Q: The target is the quercetin 2,3-dioxygenase C-terminal cupin domain-containing protein from Zooshikella ganghwensis.

Target sequence: MMHQDAWLYRLRLAPNETMRLSTKNRTGYLHIISGQALLAGQQFTSGDGLGNFSQTPLHLTAGKEGLEGLWFDLPK

Starting nanobody, numbered sequentially: QVQLVESGGGLVQAGDSLRLSCAASGRTGGIYVMAWFRQAPGKEREFVAAIILVIGSPYYADSVRGRFTISKDNAKNTVNLRMNSLKSEDTAIYYCAAPADIEIMPVGDEDYYYYWGQGTQVTVSS

Computed backbone of the complex, before any changes:
């Protein structure tokens, strides 16, 4: 039986849009494809590989150009 | 628009090690996950291992955990599967796979993988 515990989500946020991310008992990793993001009090831009967020809830806010990114929802 | 080519298969004895490679070419900029699947004679294709390319994070099927290691080589644009302590049950055609642009996927589900290589045969004799 195949069980997969890791998930990939593509995120697209409009300028200044906020999204809630959950990492309950899991580890999150955000990769930014384009735009800018504020997450966990830090600002990130395209090409940044950011992660190991294990607190929840997290609030992701897109910058003035919006955001396209990938959210990896990983087991601990 | 993406081509995947496996290499490194062969005939080995139980207990041996073998290293498979998957070379990706074409428009690979949107490929963020790569995986290995395998299909033994008379069985359905099954997940073996996957790697999250941007962070190098690996995920394994229970049957290979502790014996197989998936890794990436960014300089060569390849993903490798090092297989140690091979068993006769590991005999299969091994396929490299990658998803296309999709919105959400479980990493180990073959239905979410669009690009597939032609496969490489691994045969483990007892």
């Amino acid at each position: 039986m195949m069980h997969q515990d890791a998930w990939l989500y593509r995120l697209r946020l409009a300028p200044n849009e906020t999204m809630r991310l959950s990492t309950k008992n899991r580890t999150g990793y955000l990769h930014i494809i384009s735009g800018q993001a504020l997450l966990a009090g830090q600002q990130f831009t395209s090409g940044d590989g950011l992660g190991n967020f294990s607190q929840t809830p997290l609030h992701l806010t897109a910058g003035k150009e919006g955001l396209e990114g990938l959210w990896f929802d990983l087991p601990k | 628009q993406v081509q995947l080519v496996e290499s490194g298969g062969g005939l080995v004895q139980a207990g041996d090690s073998l290293r498979l490679s998957c070379a990706a070419s074409g428009r690979t900029g949107g490929i963020y996950v790569m995986a290995w699947f395998r299909q033994a004679p008379g069985k359905e294709r099954e997940f073996v291992a996957a790697i999250i390319l941007v962070i190098g994070s690996p995920y394994y099927a229970d049957s290979v955990r502790g014996r197989f290691t998936i890794s990436k080589d960014n300089a060569k644009n390849t993903v490798n599967l090092r297989m140690n302590s091979l068993k006769s049950e590991d005999t299969a055609i091994y396929y490299c796979a990658a998803p296309a642009d999709i919105e959400i996927m479980p990493v180990g589900d073959e239905d979410y993988y669009y690009y597939w290589g032609q496969g490489t045969q691994v045969t483990v004799s007892s």

All structures and outcomes here are computed, not measured by experiment.

True or false: V33F+G108M+D109L changes the nanobody's predicted binding very little.

A: False; predicted binding deteriorates. Originally, V33 grazes target L8 and F72, G108 grazes target M2 and Q4, and D109 has no steady partner. The mutant cannot be placed reliably, so the cause is unclear. The starting design remains the running best.

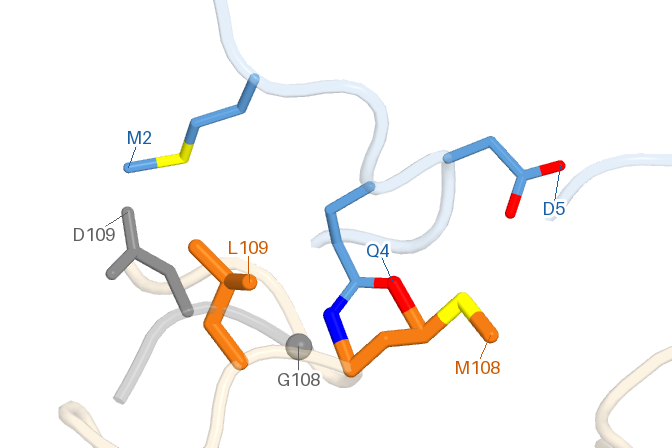
G108M and D109L near target M2, Q4 and D5, with old side chains gray, new ones orange and target residues blue. These views use one predicted model apiece and draw its polar contacts as dashes; some don't hold up in repeat predictions, and the text doesn't count them.

Q: Does V54Y confer improved recognition of the target?

A: No, predicted recognition worsens. V54, in CDR2, rests against target H31 and F72. With tyrosine no dependable pose emerges, perhaps because the ring is too bulky here. Valine stays.

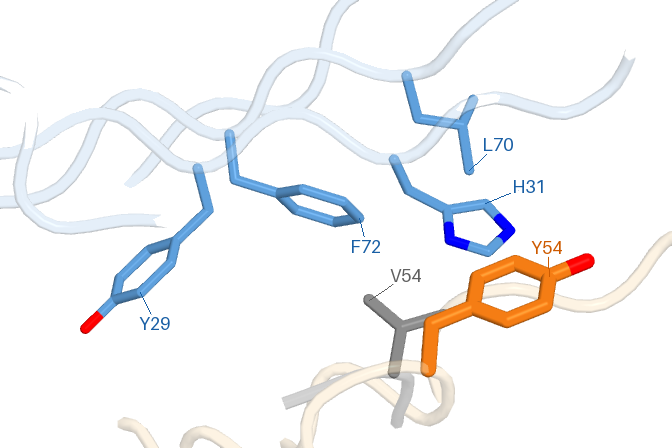
V54Y beside target Y29, H31, L70 and F72.

Q: Does Y59F strengthen the binder's hold?

A: No, modelled binding stays roughly where it was. Either ring at this CDR2 position lies against target A6, L74 and P75, a nonpolar patch that seems not to need the hydroxyl. The mutation is not kept here.

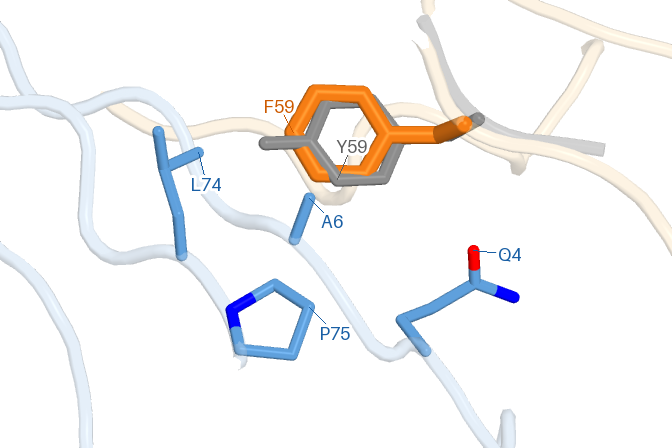
Y59F beside target Q4, A6, L74 and P75.

Q: Does G29D+P106R+G108M reduce binding?

A: No, it increases predicted binding, and this mutant becomes the running best. In CDR3, R106 keeps proline's contact with target W7 and adds a salt bridge to target D5. Position 29 still has no steady partner, M108 only brushes target Q4, and framework F47 loses target M2. The new charge pair is a plausible cause, though it is not isolated.

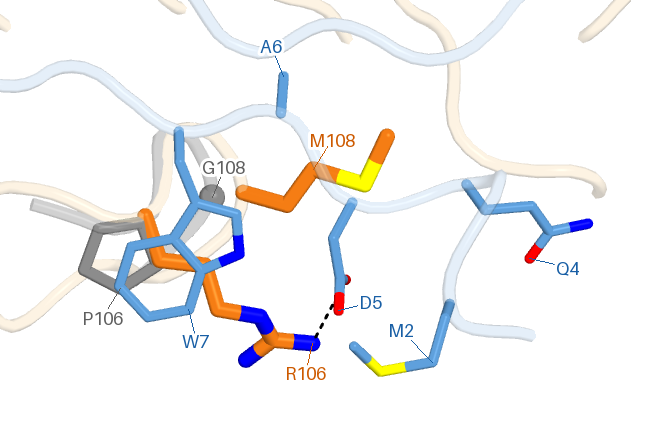
P106R and G108M near target M2, Q4, D5, A6 and W7.

Q: How does binding shift, if at all, with Y32V+Y59W+R106Y?

A: It shifts sharply downward in the prediction, so the mutant is dropped. No reliable pose shows why, but all three sites had contacts: Y32 in CDR1 with target I33 and L70, Y59 with target L74 and P75, and R106 with target D5 and W7. Tyrosine cannot replace arginine's charge.

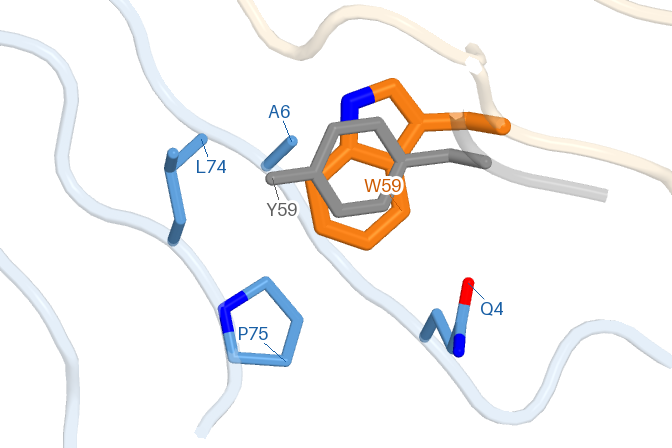
Y59W beside target Q4, A6, L74 and P75.

Q: Following I104M+M105F+R106Y, how does the binder compare with the running best?

A: It is predicted to bind worse and is set aside. In the running best, I104 leans on target W7 and Y9, and M105 pairs its backbone with target L8. The mutant's placement is uncertain. Losing R106's salt bridge may matter again, but the three effects cannot be separated.

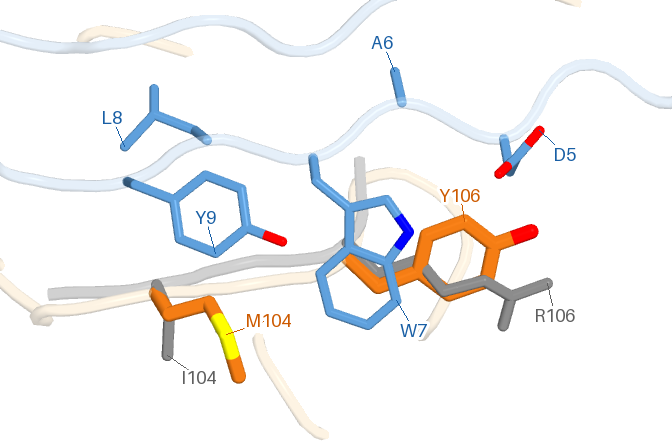
R106Y and I104M beside target D5, A6, W7, L8 and Y9.

Q: True or false: compared with the running best, Y59F now changes binding very little.

A: False; predicted binding improves, and F59 is carried forward. Tyrosine here touches target L74 and P75, whereas phenylalanine touches A6 and P75. The backbones of binder V107 and M108 also gain hydrogen bonds to target D5. The same mutation was neutral earlier, so its value appears to depend on the surrounding design.

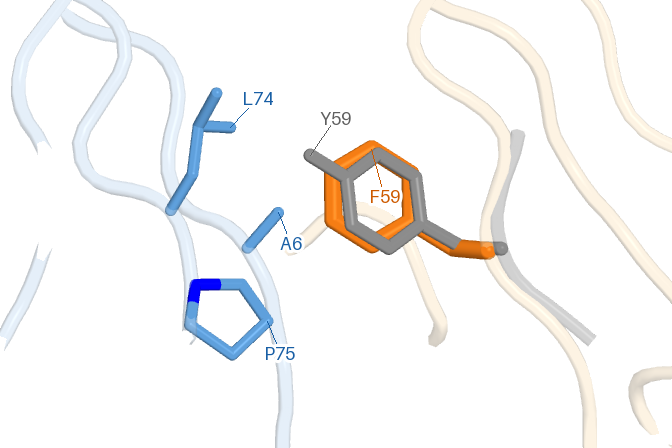
Y59F beside target A6, L74 and P75.

Q: Does Y32V+F59N+Y112R improve recognition?

A: No, predicted recognition worsens greatly, and none is kept. Three aromatic rings go: Y32 on target L70, F59 on target A6 and P75, and Y112, which skims target W7. Lost nonpolar packing is a reasonable guess, but no trustworthy pose supports it.

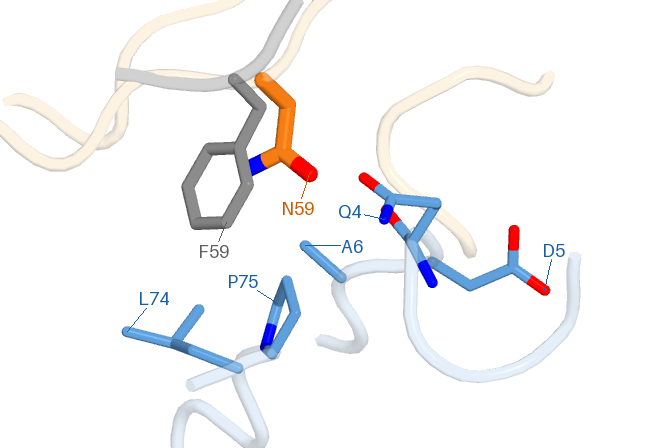
F59N beside target Q4, D5, A6, L74 and P75.

Q: Does V54F strengthen the hold on the target?

A: No, modelled binding gets weaker, so valine stays. Phenylalanine keeps target H31 and F72 and also reaches Y29 and L70, so the contacts alone do not explain the loss. Together with V54Y, this suggests that an aromatic ring fits poorly here, however much it touches.

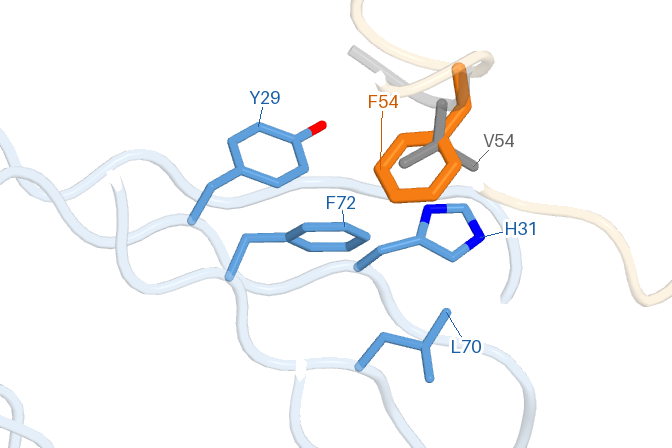
V54F beside target Y29, H31, L70 and F72.

Q: Does F59N+E103N+Y112N reduce binding?

A: Yes, it reduces predicted binding and is discarded. N59 trades nonpolar packing for a hydrogen bond to the backbone of target Q4. N103, in CDR3, keeps its backbone pairing with target R10, but its salt bridge to target R12 becomes a hydrogen bond. N112 loses a light touch on target W7. The new polar bonds apparently fail to compensate.

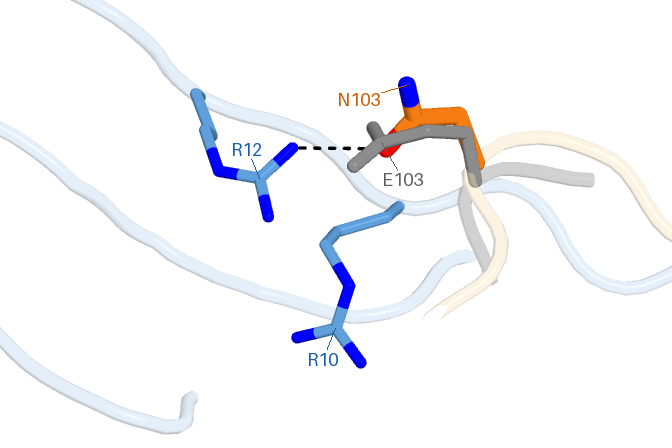
E103N beside target R10 and R12.

Q: How does binding shift with V54I+S57R+M105F?

A: It shifts upward in the prediction, making this the running best. I54 keeps target H31 and F72. Where S57 only grazed target L74, the longer R57 hydrogen-bonds to the backbone of target P75. F105 retains methionine's packing and backbone pairing with target L8. Binder I52 gains target L74 and binder I102 gains target L70, although the backbone bonds to target D5 disappear. No single mutation can be credited.

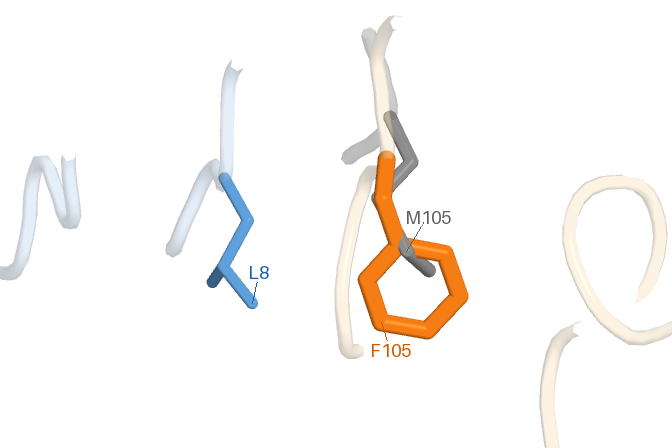
M105F beside target L8.

Q: Following I54V+A100G+D101V, how does the binder compare?

A: It is predicted to bind comparably, so the running best stands. V54 touches target H31 and F72 just as isoleucine does. Position 100 has no steady partner either way, and V101 merely brushes target R10 where D101 had no stable contact. These exchanges appear tolerated, at least together.

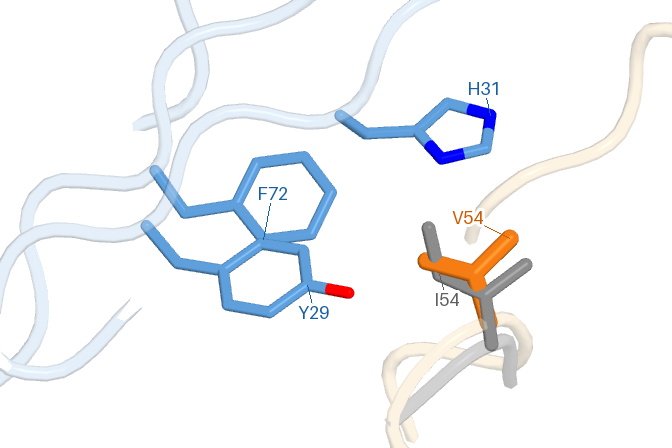
I54V beside target Y29, H31 and F72.

Q: True or false: F59W+I102E+R106G changes binding very little.

A: False; predicted binding deteriorates severely, and the mutant is dropped. W59 keeps target P75 but loses A6 and L74. E102 retains a backbone hydrogen bond to target R10 but gives up isoleucine's packing on target L8 and L70. G106 cannot form the salt bridge to target D5, and binder E103 loses its own to target R12. Any of these could contribute.

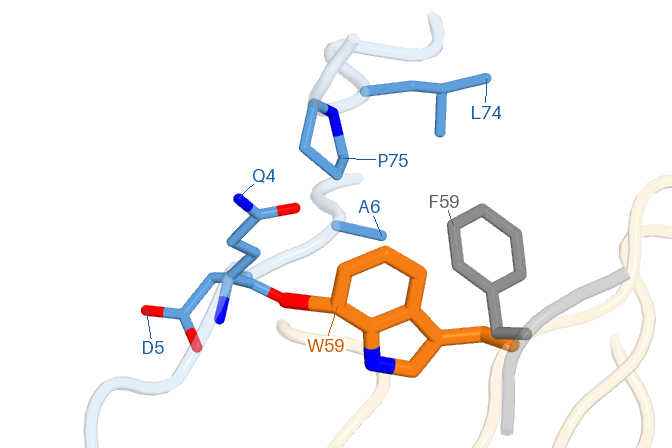
F59W beside target Q4, D5, A6, L74 and P75.

Q: Does F59W+I102V+F105I improve recognition?

A: No, predicted recognition is far worse, and nothing carries forward. W59 again holds only target P75. The shorter V102 loses target L8 and L70 and scarcely reaches R10, while I105 preserves the contacts with target L8. Binder D101 gains a salt bridge to target R10, apparently too little to offset the lost packing.

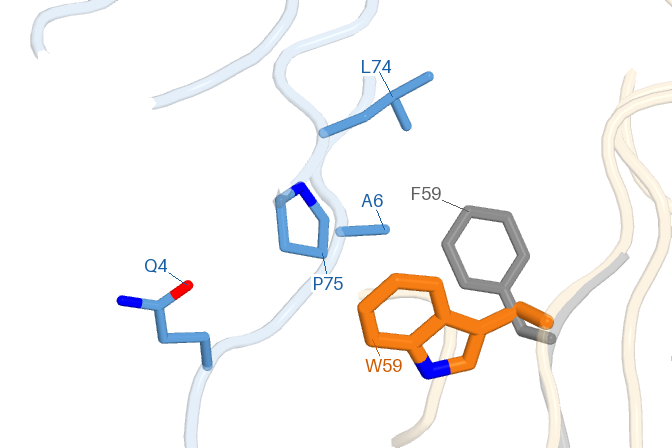
F59W beside target Q4, A6, L74 and P75.

Q: Does I104R+F105I+V107H strengthen the hold?

A: No, modelled binding gets much weaker, so it is rejected. R104 still lies on target W7 and Y9, I105 still pairs with target L8, and H107 keeps valine's backbone pairing with target A6 while adding contacts to D5 and A6. Binder I102 loses target L70, but the contacts hardly explain so large a drop. A charge at 104 may suit its aromatic neighbors poorly.

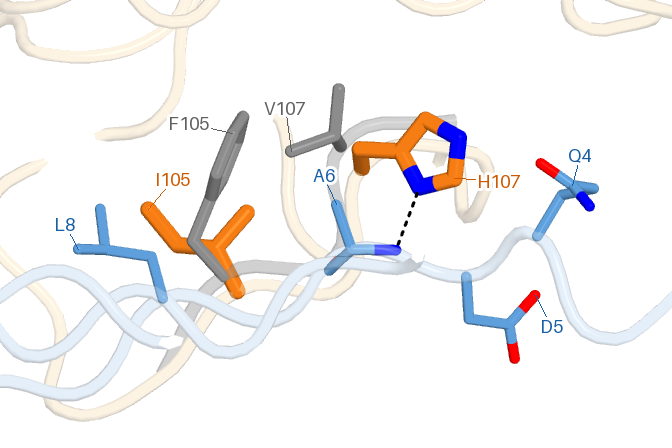
V107H and F105I beside target Q4, D5, A6 and L8.

Q: Does I52W+I102W+R106K reduce binding?

A: Yes, it greatly reduces predicted binding and is not kept. I52, in CDR2, sits against target F72 and L74, and I102 against target L8 and L70. Tryptophans may crowd these sites. With no credible pose, it is unknown whether lysine could keep the salt bridge to target D5.

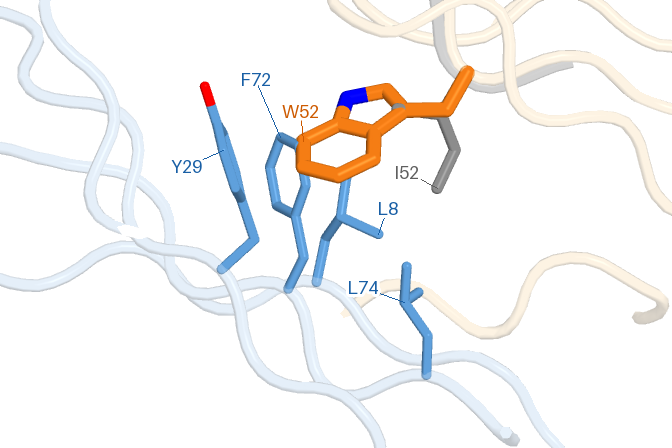
I52W near target L8, Y29, F72 and L74, with the mutant laid onto the earlier design's pose.

Q: How does binding shift with I54V+R57S+I104E?

A: It shifts downward in the prediction, leaving the running best unchanged. V54 keeps target H31 and F72, but S57 loses the hydrogen bond to target P75. E104 still touches target W7 and Y9, now placing a charge against their rings. Since I54V was tolerated in another mutant, the other two are likelier causes.

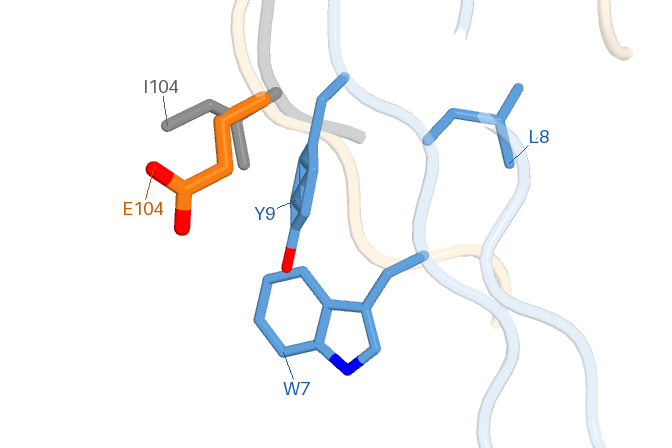
I104E beside target W7, L8 and Y9.

Q: Which design is best overall?

A: The one carrying G29D+V54I+S57R+Y59F+M105F+P106R+G108M. It is predicted to bind far better than the start, with moderate confidence in the modelled interface.

Final sequence: QVQLVESGGGLVQAGDSLRLSCAASGRTDGIYVMAWFRQAPGKEREFVAAIILIIGRPFYADSVRGRFTISKDNAKNTVNLRMNSLKSEDTAIYYCAAPADIEIFRVMDEDYYYYWGQGTQVTVSS

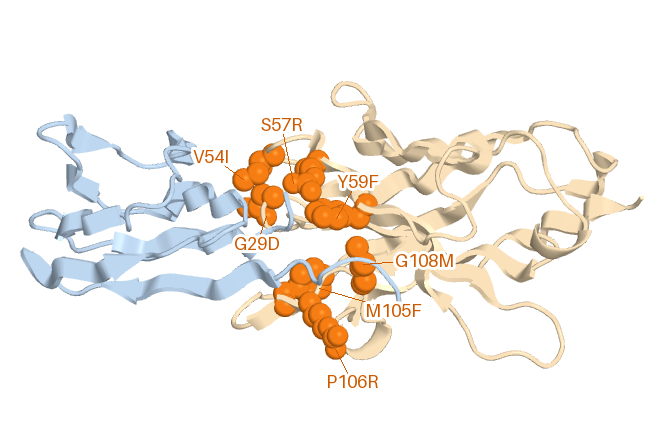
The whole final complex, with the target pale blue, the binder pale orange and side chains that differ from the start as orange spheres.

Q: What does this target want from a binder?

A: The predictions favor a CDR3 whose backbone pairs with target A6, L8 and R10 through binder V107, F105 and E103. Opposite charges flank that pairing, with binder E103 meeting target R12 and binder R106 meeting target D5. Nonpolar side chains supply the packing: binder I102 on target L8 and L70, I104 on target W7 and Y9, and F105 on target L8.

Elsewhere, they favor binder Y32 on target H31 and L70, and branched aliphatic residues at 52, 54 and 55 around target F72. Phenylalanine suits 59, against target A6, L74 and P75, with binder R57 reaching the backbone of P75.

The clearest thing to avoid is an aromatic ring at binder 54. Mutants with valine at 32, tryptophan at 52, tryptophan or asparagine at 59, a charge at 104, or replacements of I102, E103 or R106 also fare worse in the predictions, though each of those changes comes combined with others.